# Substitutions in a minibinder against barrier to autointegration factor 1

The target is barrier to autointegration factor 1 from Amphiprion.

Target sequence: MVPLSSVRMSPTKKQRNFVSELIGDKPVTALPGVRPDLGKKLQQKGYERADKLLGRFLVMRRDTEAFSDWLRRTSGAKPHLATSCINALQEYCDNNL

Starting minibinder: MKKRLKKSTRKKIIKRLKKIMSDDFPDLAELLEKRIEEEGKNDKDEDEIVEELKYLLKILDFLESQKRKQ

In silico complex, binder last:
């Protein structure tokens, strides 16, 4: 766990892996911040694959605040986990759009 | 999309998009439906509706390209 005294979170290996590969049929848990318990909640809402979350992010026109609010309300994701997920989605879009 | 869109043709395109989205993006189809209803009540600016449809088609095309066989 990164200490709170650290000012900035470095990209994790999970984030680097996610943004460097085709999203393909990856499960939603391939996204940073989406652990198995969060993944199960997202699966229950119809979001079992990462491409479905990417699709919703794009339909919401990459509005990070609105997507974060939806993600936290839908899945109970904590703020820092939602941020990790959104950062990966944003970078994926930046690299591939 | 043709610049001359009749209401019946627009409805067909919207119906097709909703079907595609509801298979993979269930609550996004609902959001699309609400947005289209609001645009229809406004009864303005076919250009805004066409641009939204173009955007959604670009999203679907992009998503397809990101998971399909290379």
């Amino acid at each position: 766990m990164v200490p709170l005294s650290s000012v900035r979170m470095s990209p994790t290996k999970k984030q680097r892996n996610f943004v460097s590969e085709l999203i393909g049929d990856k499960p939603v848990t391939a996204l940073p911040g989406v652990r198995p318990d969060l993944g199960k909640k997202l699966q229950q809402k119809g979001y079992e694959r990462a491409d479905k979350l990417l699709g919703r992010f794009l339909v919401m026109r990459r509005d990070t605040e609105a997507f974060s609010d939806w993600l936290r309300r839908t899945s109970g994701a904590k703020p820092h986990l939602a941020t990790s997920c959104i950062n990966a989605l944003q970078e994926y879009c930046d690299n591939n759009l | 999309m043709k610049k001359r869109l009749k209401k019946s043709t627009r409805k067909k395109i919207i119906k097709r998009l909703k079907k595609i989205m509801s298979d993979d993006f269930p609550d996004l189809a609902e959001l699309l439906e609400k947005r289209i209803e609001e645009e229809g009540k406004n009864d303005k600016d076919e250009d805004e509706i066409v641009e939204e449809l173009k955007y959604l088609l670009k999203i679907l095309d992009f998503l397809e390209s990101q998971k399909r066989k290379q």

All structures and binding outcomes described here come from computation, not from experimental measurement.

## Step 1: L28A and Y55D

Combining L28A with Y55D is expected to reduce affinity sharply relative to the starting design, our first baseline. In that design, binder L28 rests against target R56 and V59, while binder Y55 lies against target R61 and hydrogen-bonds to the backbone of target L58. The variant cannot be placed reliably on the target. Removing these bulky side chains probably costs buried surface, though their effects cannot be separated. The baseline stays.

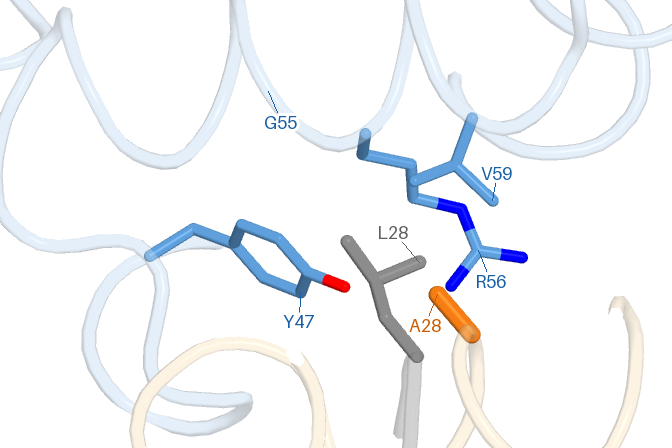
L28A beside target Y47, G55, R56 and V59, with the old side chain in gray, the new one in orange and target residues in blue. Only one of the repeated predictions is pictured each time, with dashes for its possible hydrogen bonds; a bond that most other predictions lack is treated as absent in the text.

## Step 2: R35Q

With R35Q, predicted affinity is essentially unchanged. Binder R35, on helix 2, sits near another positive charge, target R61. Glutamine removes that pairing but finds no lasting partner, and the salt bridge from binder E52 to target R61 disappears. These changes may cancel out, and the starting design remains the baseline.

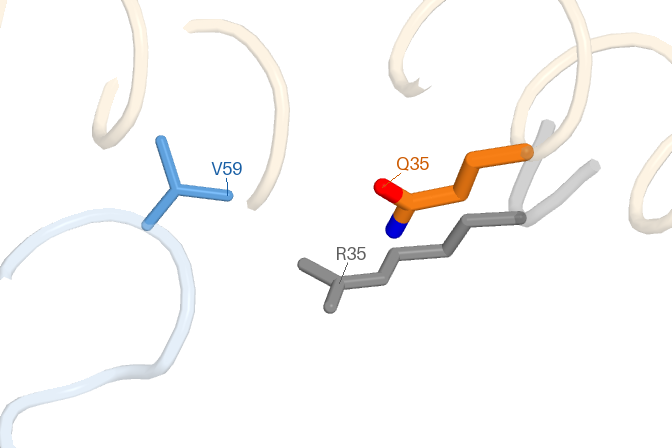
R35Q shown with target V59.

## Step 3: F25Y and L63Y

The variant carrying F25Y and L63Y ranks lower. In the baseline, binder loop residue F25 lies against target K52 and G55, and binder L63, on helix 3, meets target L54 and G55. The variant's placement is too uncertain to assign new contacts. A buried hydroxyl or a crowded ring could be responsible, but neither tyrosine is tested alone. Both are dropped.

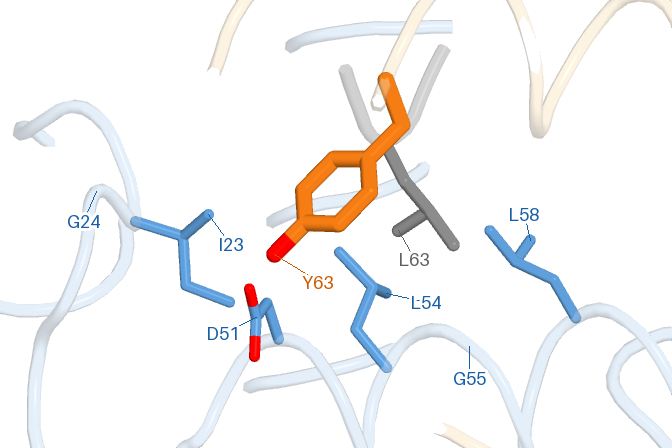
L63Y, with the variant superimposed on the earlier design's pose, near target I23, G24, D51, L54, G55 and L58.

## Step 4: Y55R

Y55R is predicted to make the binder bind more weakly. The tyrosine on helix 3 contacts target L58 and R61; with arginine there, no dependable binding mode emerges. A positive charge may be unwelcome so near target R61 and R62. Since the variant containing Y55D also falls, losing the aromatic ring is a plausible shared cause. Tyrosine stays.

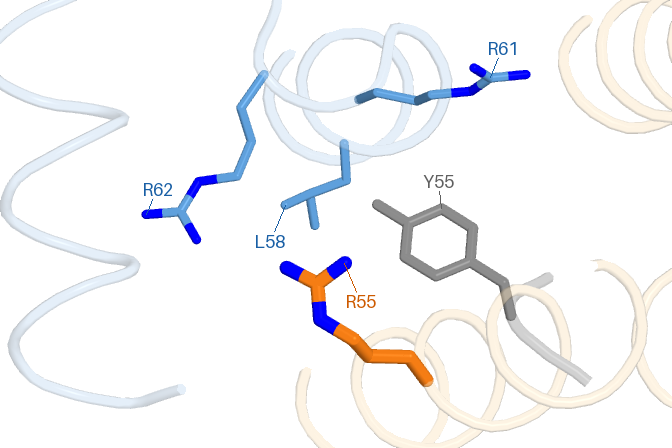
Y55R next to target L58, R61 and R62.

## Step 5: I59A and K69A

With I59A and K69A together, the modelled interface improves. Binder I59, on helix 3, touches target L58 and V59, whereas the smaller alanine meets target L58 and L97. Position 69 has no persistent contact before or after.

Helix 2 becomes more involved: binder L31 reaches target V59, binder R35 lies against target R61, and binder E39 forms a salt bridge with that arginine. In exchange, binder D27 loses its salt bridge to target R56, and binder Y55 releases target L58 and R61. Less bulk at 59 may let the helices settle differently, although the gain belongs to the pair. Both substitutions enter the baseline.

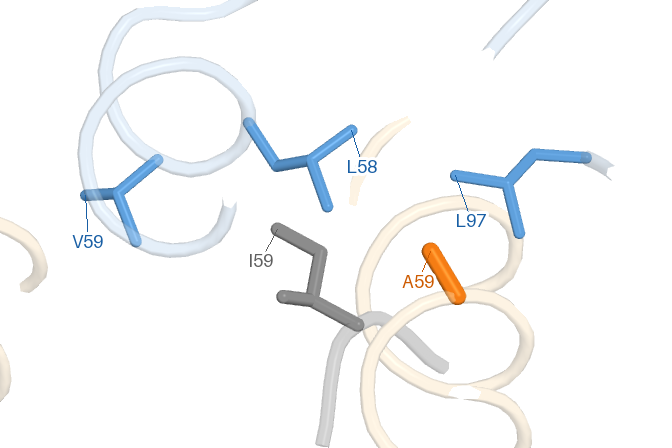
I59A among target L58, V59 and L97.

## Step 6: L60F and K67R

Adding L60F and K67R is expected to enhance affinity. On helix 3, binder L60 only grazes target G55 and L58, but phenylalanine packs against target G55 and V59. Glycine has no side chain, so it leaves a surface that a flat ring can cover.

In this baseline, binder K67 sits near the positive target R49 without a salt bridge. Arginine remains near that charge, but also touches target G24 and pairs with target D51. Binder Q70 gains contact with target D25, while binder A59 and Q66 lose some packing. Either substitution could drive the improvement, and both are carried forward.

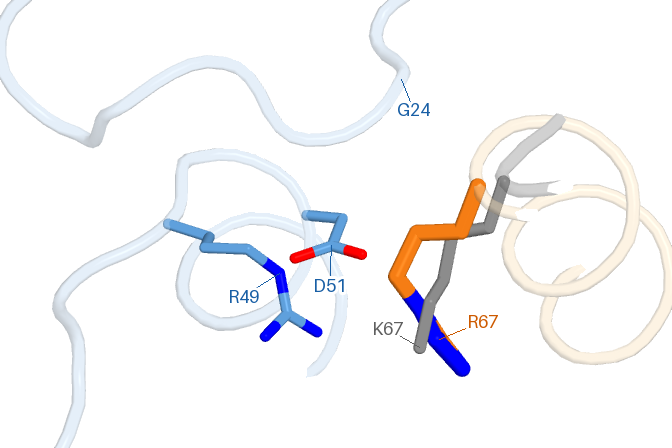
K67R with target G24, R49 and D51.

## Step 7: L63V

The modelled interface deteriorates with L63V. Valine keeps the leucine's contact with target L54 and adds target D51, but the binder shifts. Binder Y55 regains target L58 and R61, while helix 2 loses the contacts of binder L28 with target G55, binder L31 with target V59, and binder E39 with target R61. The shorter, beta-branched side chain may seat the binder less well. Leucine is retained.

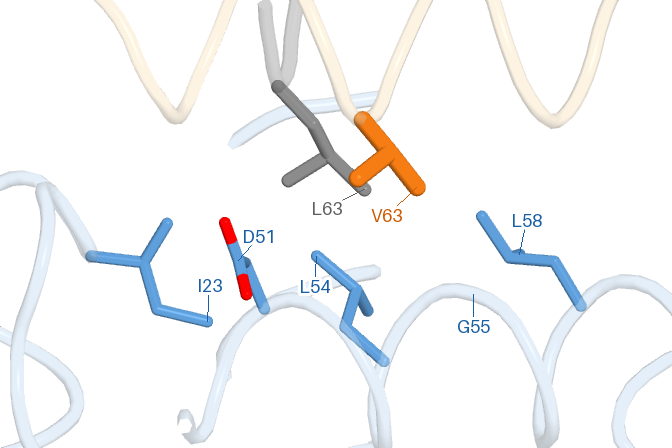
L63V surrounded by target I23, D51, L54, G55 and L58.

## Step 8: R35Q

On the current baseline, R35Q is predicted to bind far more tightly. Binder R35 now presses against target R61, positive charge against positive charge. Neutral glutamine replaces this with a hydrogen bond to the same arginine. Binder Y55, A59 and Q66 also gain packing against target R62, L58 and L22, respectively, though binder L63 leaves target L54.

The same substitution made no real difference in step 2. The intervening changes appear to have brought position 35 into closer contact with target R61, where its chemistry matters more. A neutral result can therefore be worth revisiting after the interface changes. Q35 joins the baseline.

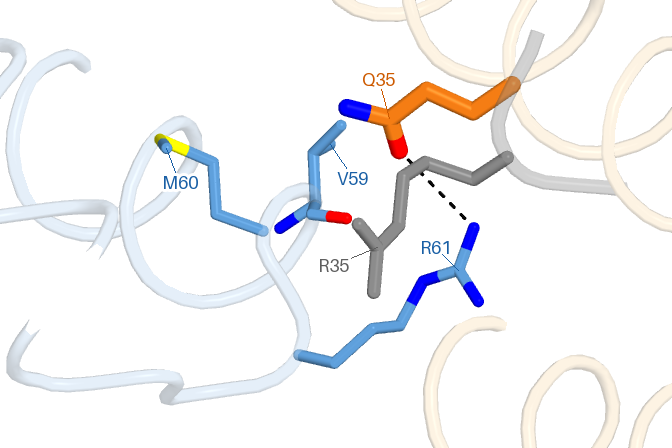
R35Q beside target V59, M60 and R61.

## Step 9: Q35R and F62V

Pairing Q35R with F62V ranks much lower. Arginine hydrogen-bonds to the backbone of target V59, but gives up glutamine's bond to target R61 and restores the like-charge pairing. On helix 3, binder F62 spans target Y92, N96 and L97, whereas valine reaches only L97. Step 8 suggests that the reversal at 35 is costly; the share due to the missing ring is unknown. Neither change is kept.

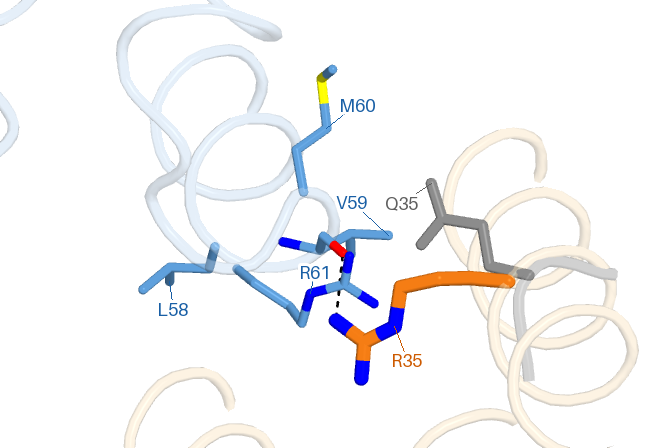
Q35R near target L58, V59, M60 and R61.

## Step 10: A59G and F62Y

A59G with F62Y is expected to reduce affinity. Binder A59 fits against target L58 and L97, which glycine scarcely reaches. Tyrosine preserves the ring contacts at 62 and adds a hydrogen bond to target Y92, yet packing is lost at binder L32, Y55 and Q66. Glycine may leave a gap and loosen helix 3, but the tyrosine could also contribute. The baseline is unchanged.

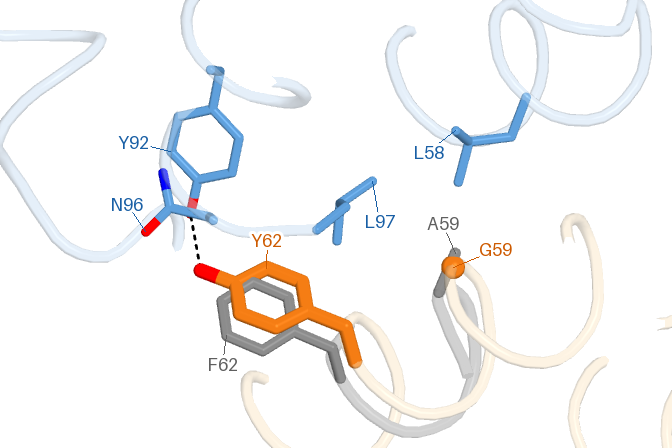
F62Y and A59G with target L58, Y92, N96 and L97.

## Step 11: Q35Y

Q35Y makes the modelled interface deteriorate markedly. The ring lies against target M60 and R61, replacing glutamine's hydrogen bond to R61. Binder Y55 also loses packing with target L58 and R62, and binder A69 leaves target L22. Simply avoiding a positive charge at 35 seems insufficient: the site appears to favor glutamine's slimmer shape and hydrogen bond. Q35 stays.

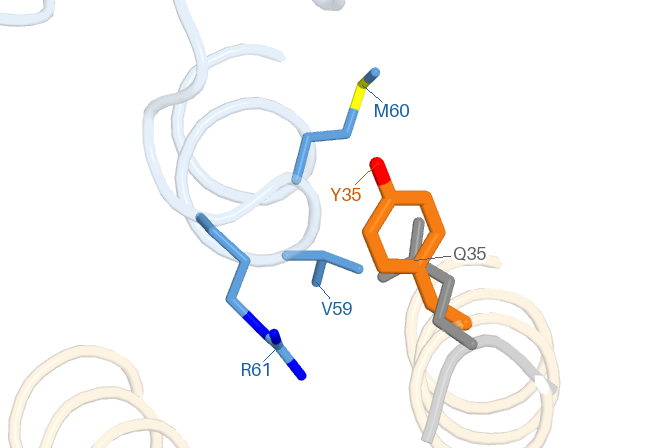
Q35Y alongside target V59, M60 and R61.

## Step 12: I36M

The I36M variant is predicted to bind more weakly. At this helix 2 position, both isoleucine and methionine only brush target R61, so direct contacts do not explain the result. The effect may pass through the neighboring binder Q35, which loses its hydrogen bond to target R61 and touches target V59 instead. Isoleucine is kept.

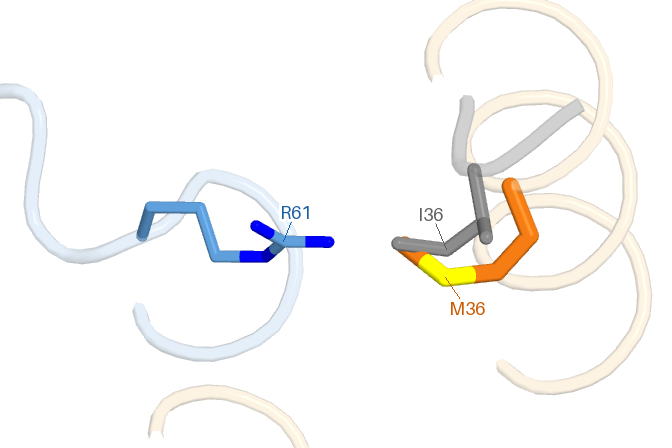
I36M near target R61.

## Step 13: Q35D and I36Q

A large drop in predicted affinity follows Q35D and I36Q. Aspartate might seem a natural partner for target R61, but neither new residue holds a contact with the target. The hydrogen bond at 35 is gone, as is the packing of binder L32 against target V59. Aspartate may be too short, and a polar residue at 36 may unsettle helix 2. The pair is discarded.

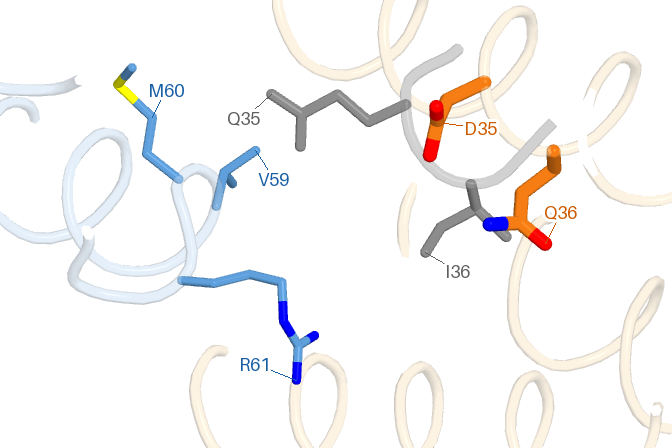
Q35D and I36Q with target V59, M60 and R61.

## Step 14: F62Y and Q66L

F62Y combined with Q66L ranks below the baseline. Tyrosine again keeps the ring contacts and hydrogen-bonds to target Y92. Binder Q66, late in helix 3, packs against target loop residues L22 and I23, while leucine only skims that region. Binder Y55 also loses its hydrogen bond to target R62. Greater hydrophobicity does not guarantee a closer fit, though F62Y is never tested alone and may share the cost. Neither is adopted.

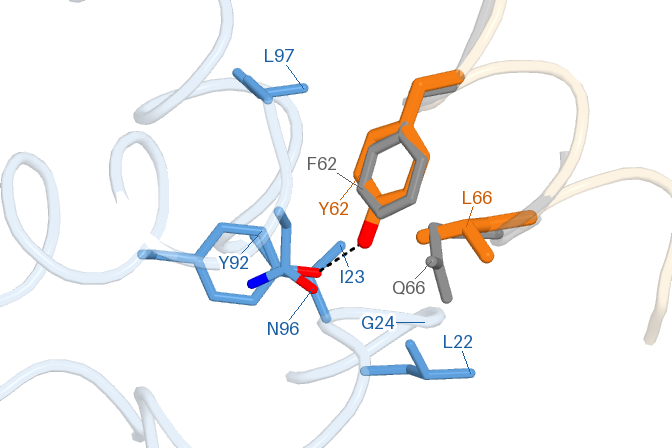
F62Y and Q66L beside target L22, I23, G24, Y92, N96 and L97.

## Step 15: E39R and L56N

Together, E39R and L56N are expected to reduce affinity greatly. Reversing the charge at binder position 39 removes its salt bridge to target R61, and the arginine finds no other partner. On helix 3, binder L56 packs against target L58, whereas asparagine only grazes target V59 and R61. Binder Q35 loses its hydrogen bond too. Both electrostatics and packing plausibly suffer, and the baseline stands.

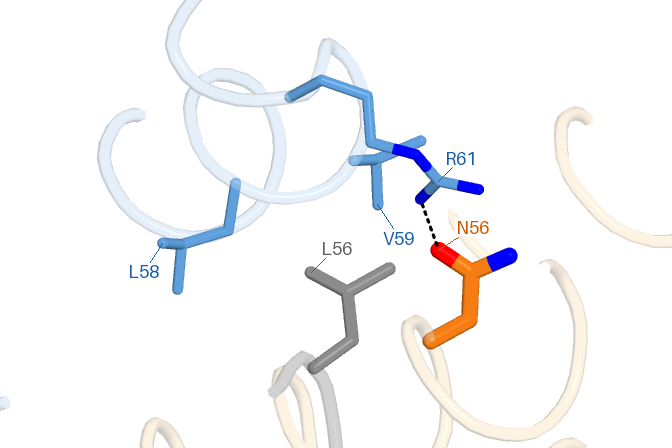
L56N near target L58, V59 and R61.

## Step 16: D24E

D24E leaves the ranking about level. Binder D24, in a loop, makes only glancing contact with target R49 and K52. The longer glutamate reaches R49 to form a salt bridge, but binder R67 loses its own to target D51. Trading one ion pair for another may explain the lack of net gain. D24 remains.

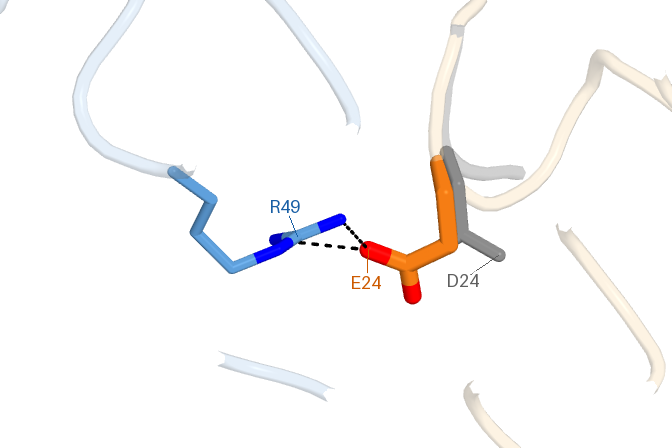
D24E with target R49.

## Step 17: L56E

With L56E, the binder is predicted to bind much more weakly. Glutamate forms a salt bridge with target R61 but abandons leucine's packing against target L58. Binder Y55 also loses contact with target L58, and binder Q35 no longer hydrogen-bonds to target R61. In keeping with the L56N variant, this position appears to need a hydrophobic side chain more than the interface needs another ion pair. Leucine stays.

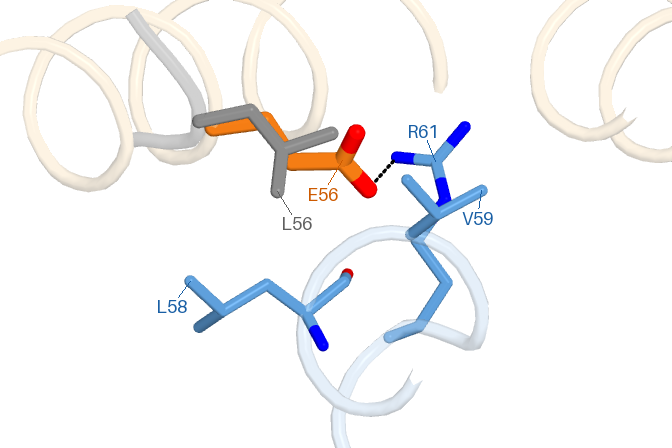
L56E beside target L58, V59 and R61.

## Step 18: E39W and R67H

The modelled interface deteriorates substantially with E39W and R67H. Tryptophan cannot replace binder E39's salt bridge to target R61 and makes no stable contact. Histidine, shorter than arginine and mostly uncharged, loses the salt bridge to target D51. Binder Q35's hydrogen bond disappears as well, and a new bridge from binder E52 to target R62 apparently does not compensate. The individual costs are unresolved, and both substitutions are left out.

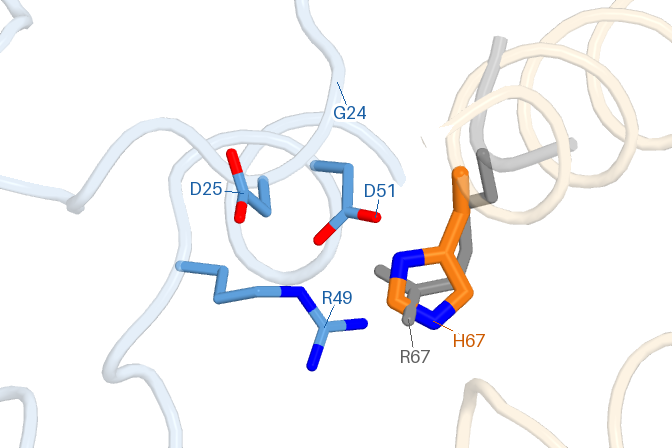
R67H with target G24, D25, R49 and D51.

## Step 19: Q35D and Q66G

The design with Q35D and Q66G ranks lower. Aspartate hardly reaches target R61, where glutamine makes a hydrogen bond, and glycine gives up the packing of binder Q66 against target L22 and I23. Binder Y55 also loses its contact with target L58 and its hydrogen bond to target R62. Both replacements may be too short for their sites. The baseline is retained.

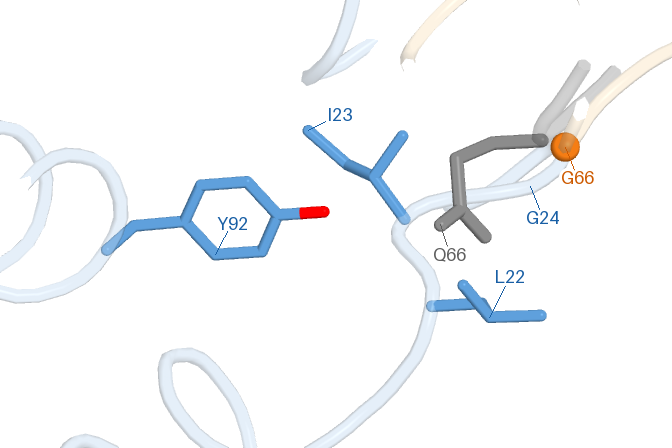
Q66G near target L22, I23, G24 and Y92.

## The resulting design

The best design overall is the baseline from step 8, carrying R35Q, I59A, L60F, K67R and K69A. It ranks far above the starting design, and its interface is modelled with confidence.

Final sequence: MKKRLKKSTRKKIIKRLKKIMSDDFPDLAELLEKQIEEEGKNDKDEDEIVEELKYLLKAFDFLESQRRAQ

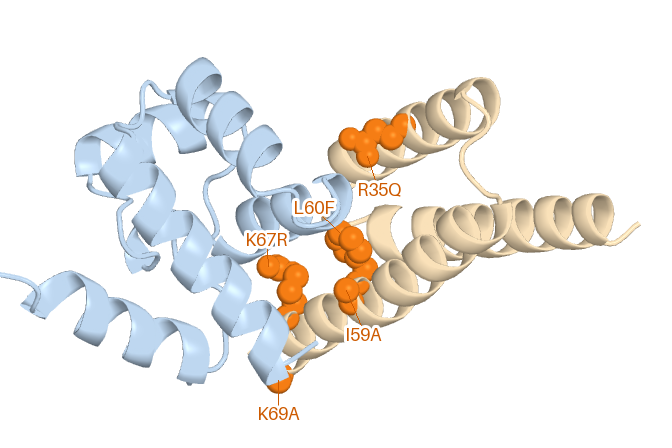
The whole final complex, with the target in pale blue, the binder in pale orange and side chains that differ from the start as orange spheres.

## What this target wants from a binder

The predictions favor hydrophobic coverage of the target helix bearing G55, L58 and V59. Binder L28, L31 and L32 supply it from helix 2, and Y55, L56, A59 and F60 from helix 3, with F25 alongside on target D51 and K52. The best arrangement has a ring at 55, leucine at 56 and 63, a small alanine at 59, and phenylalanine at 60. Binder F62 extends the coverage to target Y92, N96 and L97.

Around target R61, the predictions favor glutamine at binder position 35, backed by isoleucine at 36 and glutamates at 39 and 52. At the other end, they favor binder Q66 against target L22 and I23, and binder R67 paired with target D51. Several of these preferences rest on paired substitutions and are less certain than those isolated at 35, 36, 55, 56 and 63.

The models argue against arginine, tyrosine or aspartate at binder position 35, charged residues at 55, polar residues at 56, and valine at 63. Variants with glycine at 59 or 66, or without the acid at 39, also rank lower. An added hydrogen bond or salt bridge is not enough for a predicted gain when it comes at the expense of packing around target L58 or of binder Q35's bond to target R61.